The site on this DUF5615 domain-containing protein from Sulfolobaceae posed a mixed chemical problem. A helix and its neighbouring loops and strands presented tyrosines and aliphatic side chains among charged groups, so a binder had to cover greasy surface while accommodating hydroxyls and charges.

Target sequence: MIPIIFDLSLKGFYKWCKKRLEYLGFEPMVTPYRYDYQIMIYAELINGIVVTTDKDFLKFKRAVVLKNDKYEKMYVRMLKEIHRILEA

Starting minibinder, 93 residues: QSPVERIIEKQEYYEEGAMRELKNLPPAEAKARFEESRKTGRQMLRDLAKHWGVSGEELARLEKRFAPQMKALGERLKKILAKRRKKKKKKHQ

All structures and outcomes here were predicted by a structural model, and none was verified by measurement.

At the start, binder helix 1 lay against target Tyr37, Ile41, Glu44 and Leu45, while helix 2 reached from target Tyr33 and Arg34 to Ile46. This design served as the first lead.

## Trial 1: Y14T

Tried Y14T; predicted binding dropped sharply. In helix 1, Tyr14 had rested against target Tyr37 and Ile41, and with threonine the binder could not be placed reliably. The short side chain probably could not span that surface.

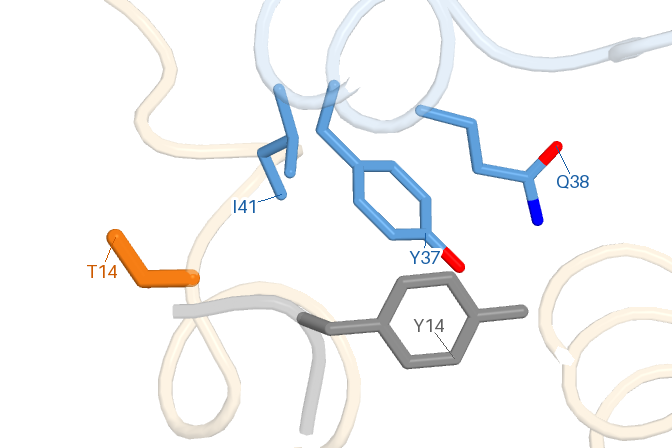
Y14T laid onto the earlier pose near target Tyr37, Gln38 and Ile41, with the old side chain gray, the new one orange and target residues blue. Each close-up shows one of several predicted models, with close polar atoms joined by dashes; the discussion ignores those that don't recur across predictions.

## Trial 2: E36K and D47G

With E36K and D47G made in helix 2, the binder was expected to bind far worse. Glu36 had formed a salt bridge with target Arg34, while Asp47 had hydrogen-bonded to target Tyr33 and touched Tyr42. No dependable pose emerged. Charge repulsion was plausible, but neither mutation was tested alone.

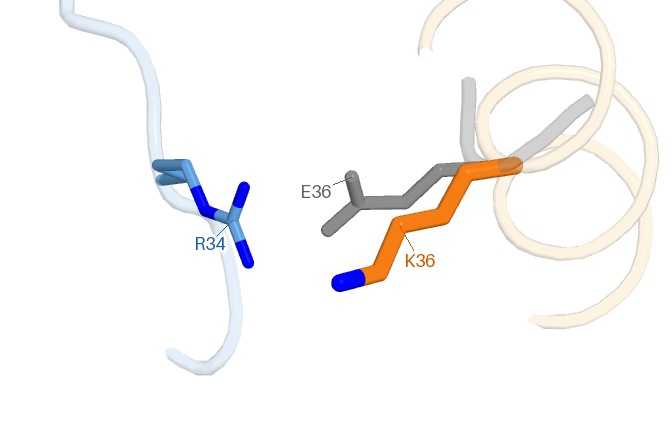
E36K laid onto the earlier pose beside target Arg34.

## Trial 3: H51R

The binder carrying H51R outperformed the current lead in modelled binding. Arg51, in helix 2, kept histidine's contact with target Ile46 and added a salt bridge to target Glu27. Its long stem and positive tip apparently suited both neighbours. H51R was carried forward.

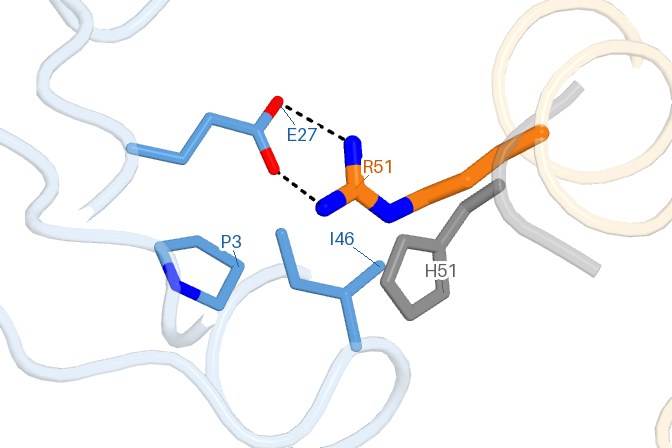
H51R with target Pro3, Glu27 and Ile46.

## Trial 4: I7M and T40V

The I7M and T40V variant's predicted grip was looser than before. Met7, in helix 1, settled against target Leu45, which isoleucine had only grazed. Val40, in helix 2, retained threonine's contacts with target Tyr33 and Gln38. These contacts did not explain the decline.

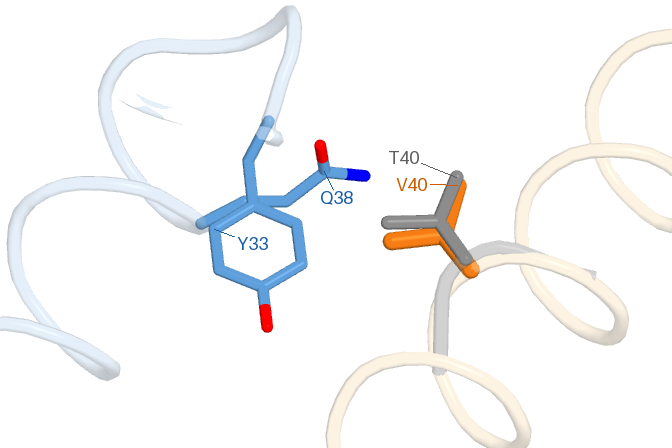
T40V with target Tyr33 and Gln38.

## Trial 5: Y14K

Computed binding verdict for Y14K: greatly worsened. In the current lead, Tyr14 lay against target Tyr37, Gln38 and Ile41 and hydrogen-bonded to Gln38. Lysine left the binding position uncertain, suggesting that a flexible, charged chain was a poor substitute for the phenol ring.

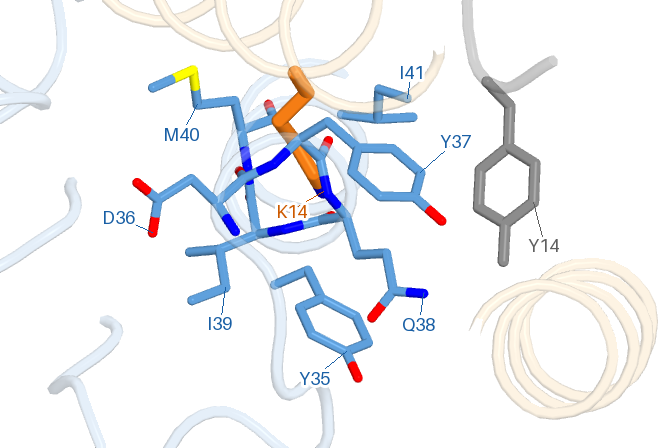
Y14K laid onto the earlier pose beside target Tyr35 through Ile41.

## Trial 6: Y14H and R33F

Tried Y14H with R33F; binding fell steeply, per the model. His14 met target Met40, Ile41 and Glu44, giving up Tyr37 and Gln38. Phe33, in helix 2, touched target Tyr35 and Tyr37 but lacked arginine's hydrogen bond to Tyr35. Binder Tyr13 also left target Ile41. Either mutation could have been responsible.

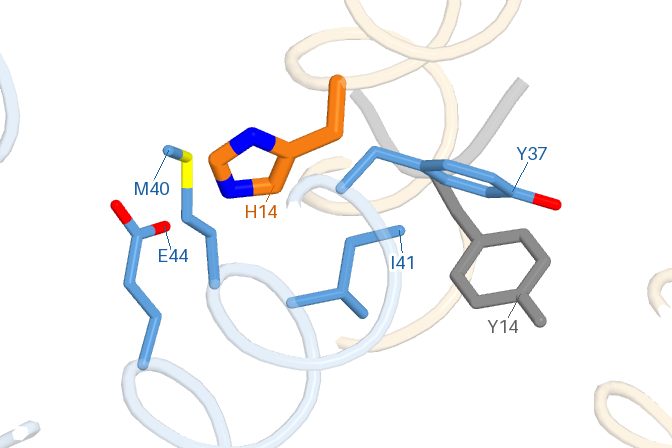
Y14H with target Tyr37, Met40, Ile41 and Glu44, the old binder laid onto the new pose.

## Trial 7: R33I

Once R33I was made, the binder was predicted to bind worse. Isoleucine still touched target Tyr35 but could not hydrogen-bond to it, and binder Trp52 lost contact with target Leu45. Those losses seemingly outweighed any relief from removing a positive charge near target Arg34.

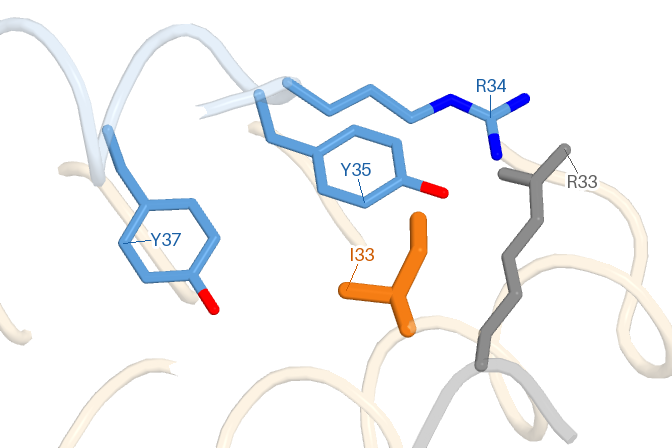
R33I with target Arg34, Tyr35 and Tyr37.

## Trial 8: G17L

The binder carrying G17L underperformed the current lead in predicted binding. Gly17, in helix 1, had skimmed target Tyr37, whereas leucine found no lasting partner. Binder Glu36 gained contact with target Tyr35, but Tyr13 lost target Ile41, Tyr14 lost target Tyr37, and Arg33 lost its hydrogen bond. The added bulk may have shifted the fit.

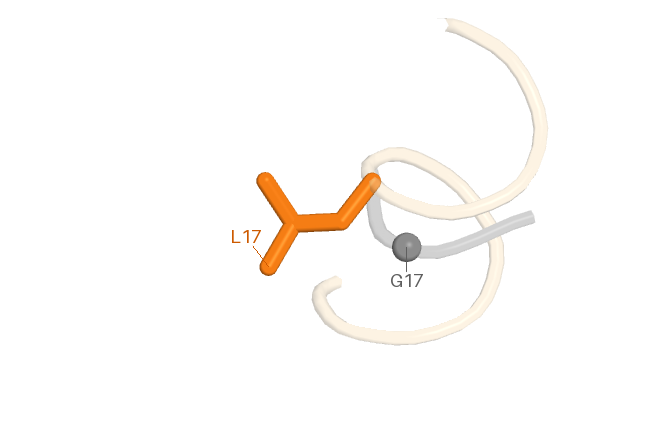
G17L, the old binder laid onto the new pose, with no target residue near enough to draw.

## Trial 9: S37H

The S37H variant's modelled grip was far tighter than before. Binder Ser37, in helix 2, had only hydrogen-bonded to target Tyr37. Histidine kept such a bond and also nestled against target Tyr35 and Tyr37, probably because a polar ring can supply both bonding and packing surface. S37H joined the current lead.

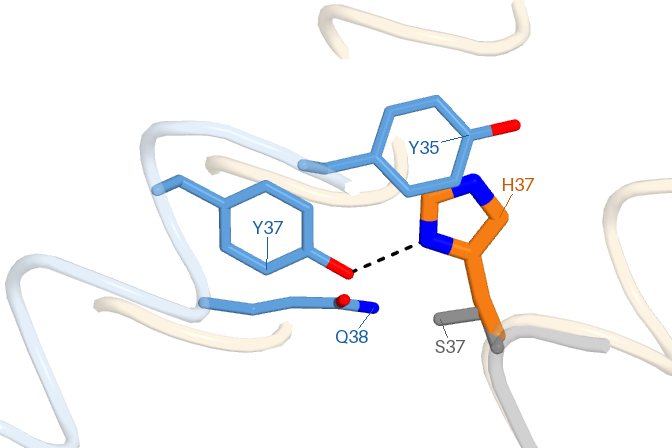
S37H with target Tyr35, Tyr37 and Gln38.

## Trial 10: E21M and R51Y

Predicted binding verdict for E21M with R51Y: much worsened. In helix 1, Glu21 had touched target Tyr35 and Tyr37; methionine kept only Tyr37. Tyr51 lay against target Pro3 and Ile46 without the salt bridge. Binder Tyr14 also lost its bond to target Gln38, and His37 its contact with target Tyr35. The cost could not be divided between the mutations.

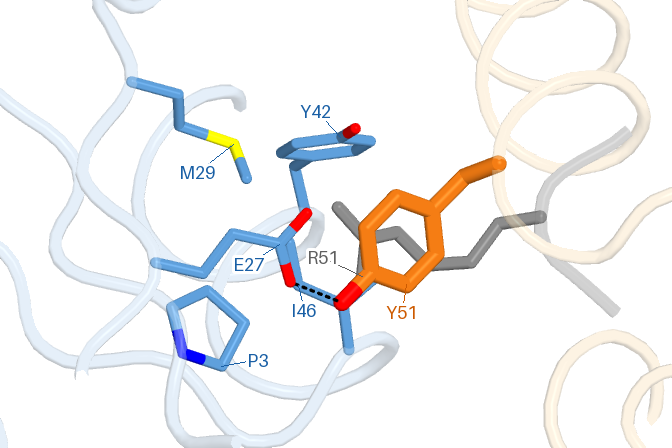
R51Y with target Pro3, Glu27, Met29, Tyr42 and Ile46.

## Trial 11: R61L

Tried R61L; binding held about steady, per the model. Neither side chain at this helix 3 position made persistent contact with the target, which likely explained the indifference. The mutation was not kept.

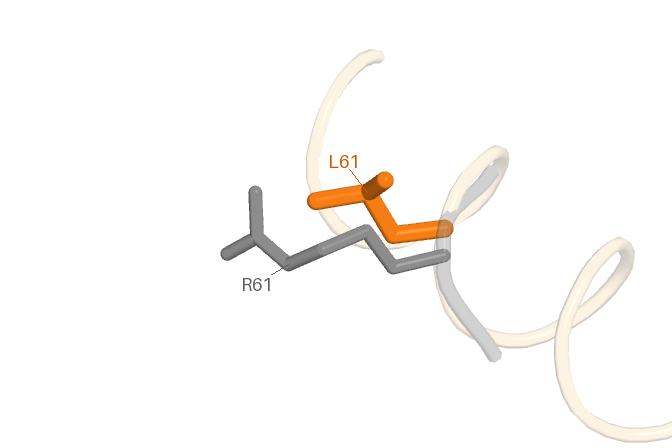
R61L, with no target residue close enough to draw.

## Trial 12: R51I

With R51I made, the binder was expected to bind far worse. Isoleucine touched target Tyr42 in place of Glu27 and Ile46. Short, branched and uncharged, it apparently could replace neither of arginine's interactions.

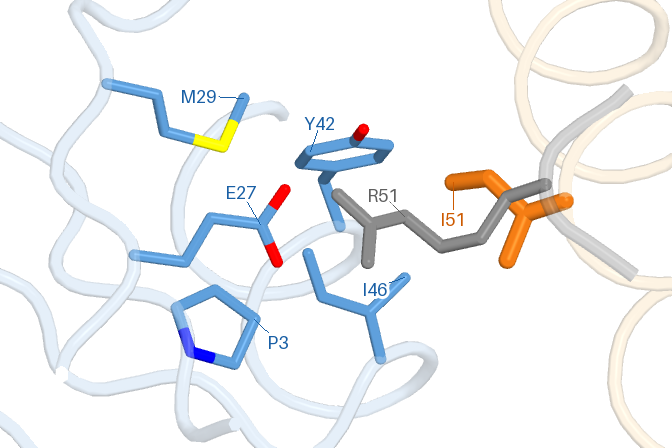
R51I with target Glu27, Tyr42 and Ile46.

## Trial 13: L48A

The binder carrying L48A fell far behind the current lead in computed binding. Leu48, in helix 2, had covered target Tyr42 and Leu45; alanine reached only Leu45. Binder Met44 gained contact with target Leu45, and Asp47 switched its hydrogen bond from target Tyr33 to Tyr42. Meanwhile, binder Arg6 lost its bond to the target Leu45 backbone, and Thr40 left target Gln38. The rearrangement seemingly could not compensate for the missing hydrophobic bulk.

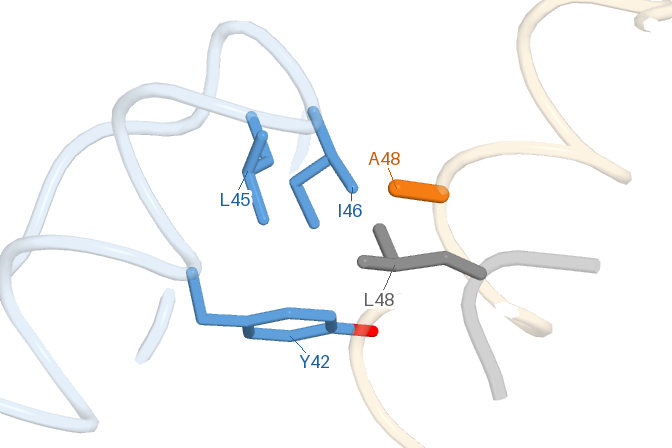
L48A with target Tyr42, Leu45 and Ile46.

## Trial 14: R6F

The R6F variant's predicted hold was looser than before. Arg6, in helix 1, had hydrogen-bonded to the backbone of target Glu44 and Leu45. Phenylalanine preserved the packing against Leu45 but offered no side-chain donor, which carbonyls near a helix end often favor.

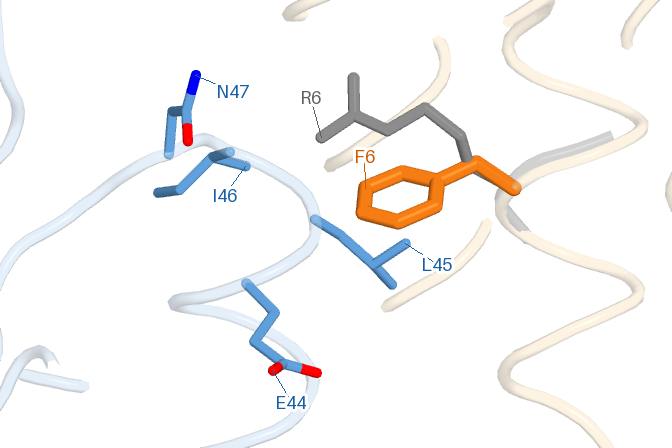
R6F with target Glu44, Leu45, Ile46 and Asn47.

## Trial 15: R51E

Modelled binding verdict for R51E: severely worsened. Where arginine had engaged target Glu27 and Ile46, glutamate yielded no trustworthy pose. The charge reversal probably turned attraction into repulsion.

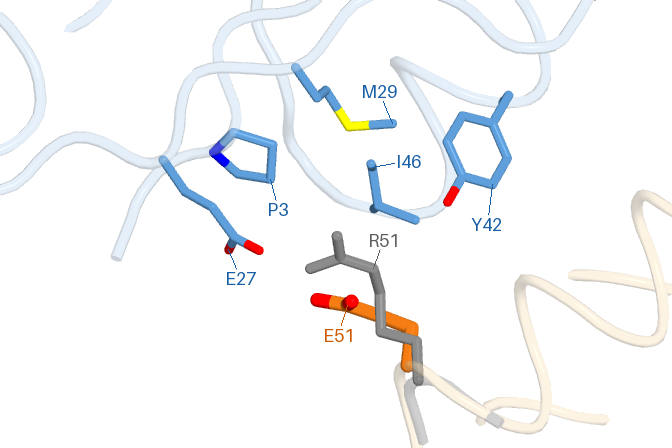
R51E with target Glu27, Met29 and Ile46.

## Trial 16: R51M

Tried R51M; predicted binding dropped sharply. Methionine retained the contact with target Ile46 but lost the salt bridge to target Glu27. This was the clearest sign that packing alone was insufficient here.

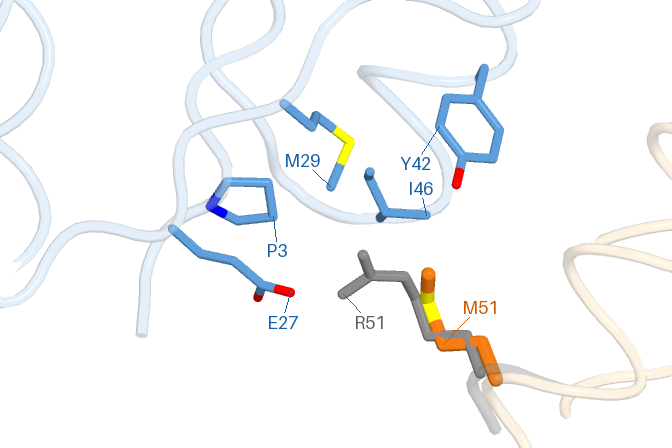
R51M with target Pro3, Glu27 and Ile46.

## Trial 17: R33W

With R33W made, the binder was predicted to bind much worse. Tryptophan leaned on target Tyr35 instead of hydrogen-bonding to it. Binder Ala18 gained contact with target Tyr37, but His37 lost target Tyr35 and Tyr14 lost its bond to target Gln38. Besides removing a hydrogen bond, the large ring may have disturbed its neighbours.

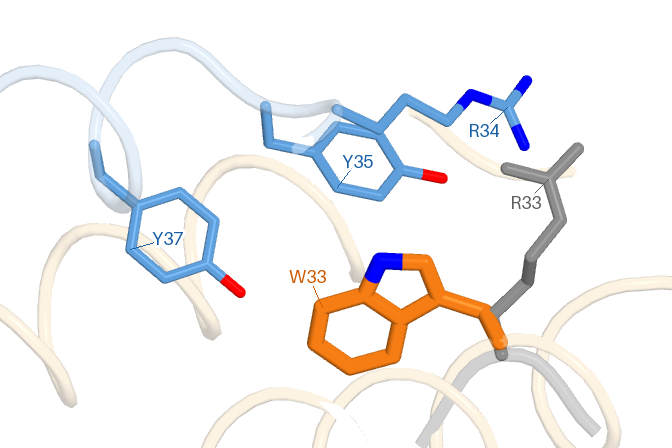
R33W with target Arg34, Tyr35 and Tyr37.

## Trial 18: Y13E and A18M

The binder carrying Y13E and A18M outperformed the current lead in predicted binding. Both helix 1 positions had only brushed the target. Met18 now rested on target Tyr37, and Glu13 on target Ile41, despite the like charge of target Glu44 nearby. Fuller packing probably helped, though neither mutation was isolated. Both were kept.

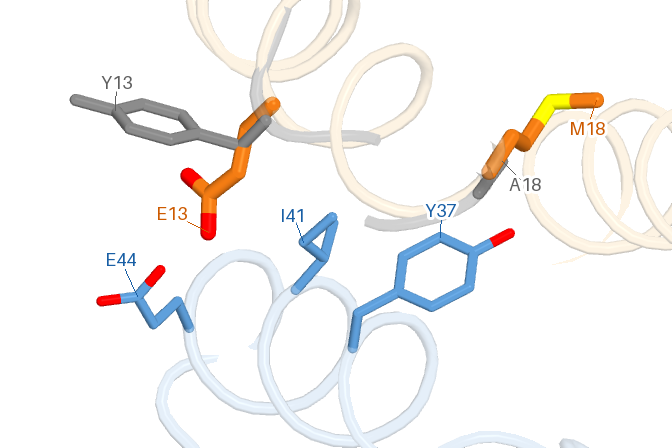
Y13E and A18M with target Tyr37, Ile41 and Glu44.

## The resulting design

The best design combined H51R, S37H, Y13E and A18M. It was predicted to bind far better than the start, with a confidently modelled interface.

Final sequence: QSPVERIIEKQEEYEEGMMRELKNLPPAEAKARFEEHRKTGRQMLRDLAKRWGVSGEELARLEKRFAPQMKALGERLKKILAKRRKKKKKKHQ

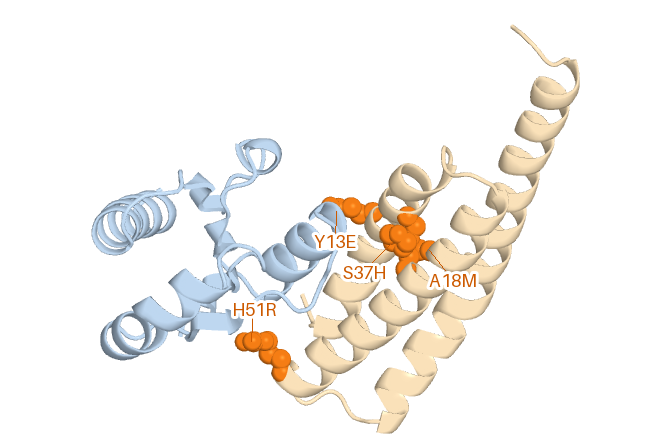
The whole final complex, target pale blue and binder pale orange, with side chains that differ from the start as orange spheres.

## What this target wanted

The predictions favored hydrophobic packing flanked by specific polar partners. The strongest preferences were binder Tyr14 against target Tyr37, Gln38 and Ile41; Leu48 over target Tyr42 and Leu45; a polar ring, His37, against target Tyr35 and Tyr37; and a long positive side chain, Arg51, reaching target Glu27.

They also favored hydrogen-bonding arginines at binder positions 6 and 33. Adding Glu13 with Met18, and retaining Glu36 with Asp47, were supported only as pairs. The changes to avoid in the binder, per the model, were replacing Tyr14, shrinking Leu48, adding bulk at Gly17, removing the positive charge at 51, and trading Arg6 or Arg33 for hydrophobic side chains.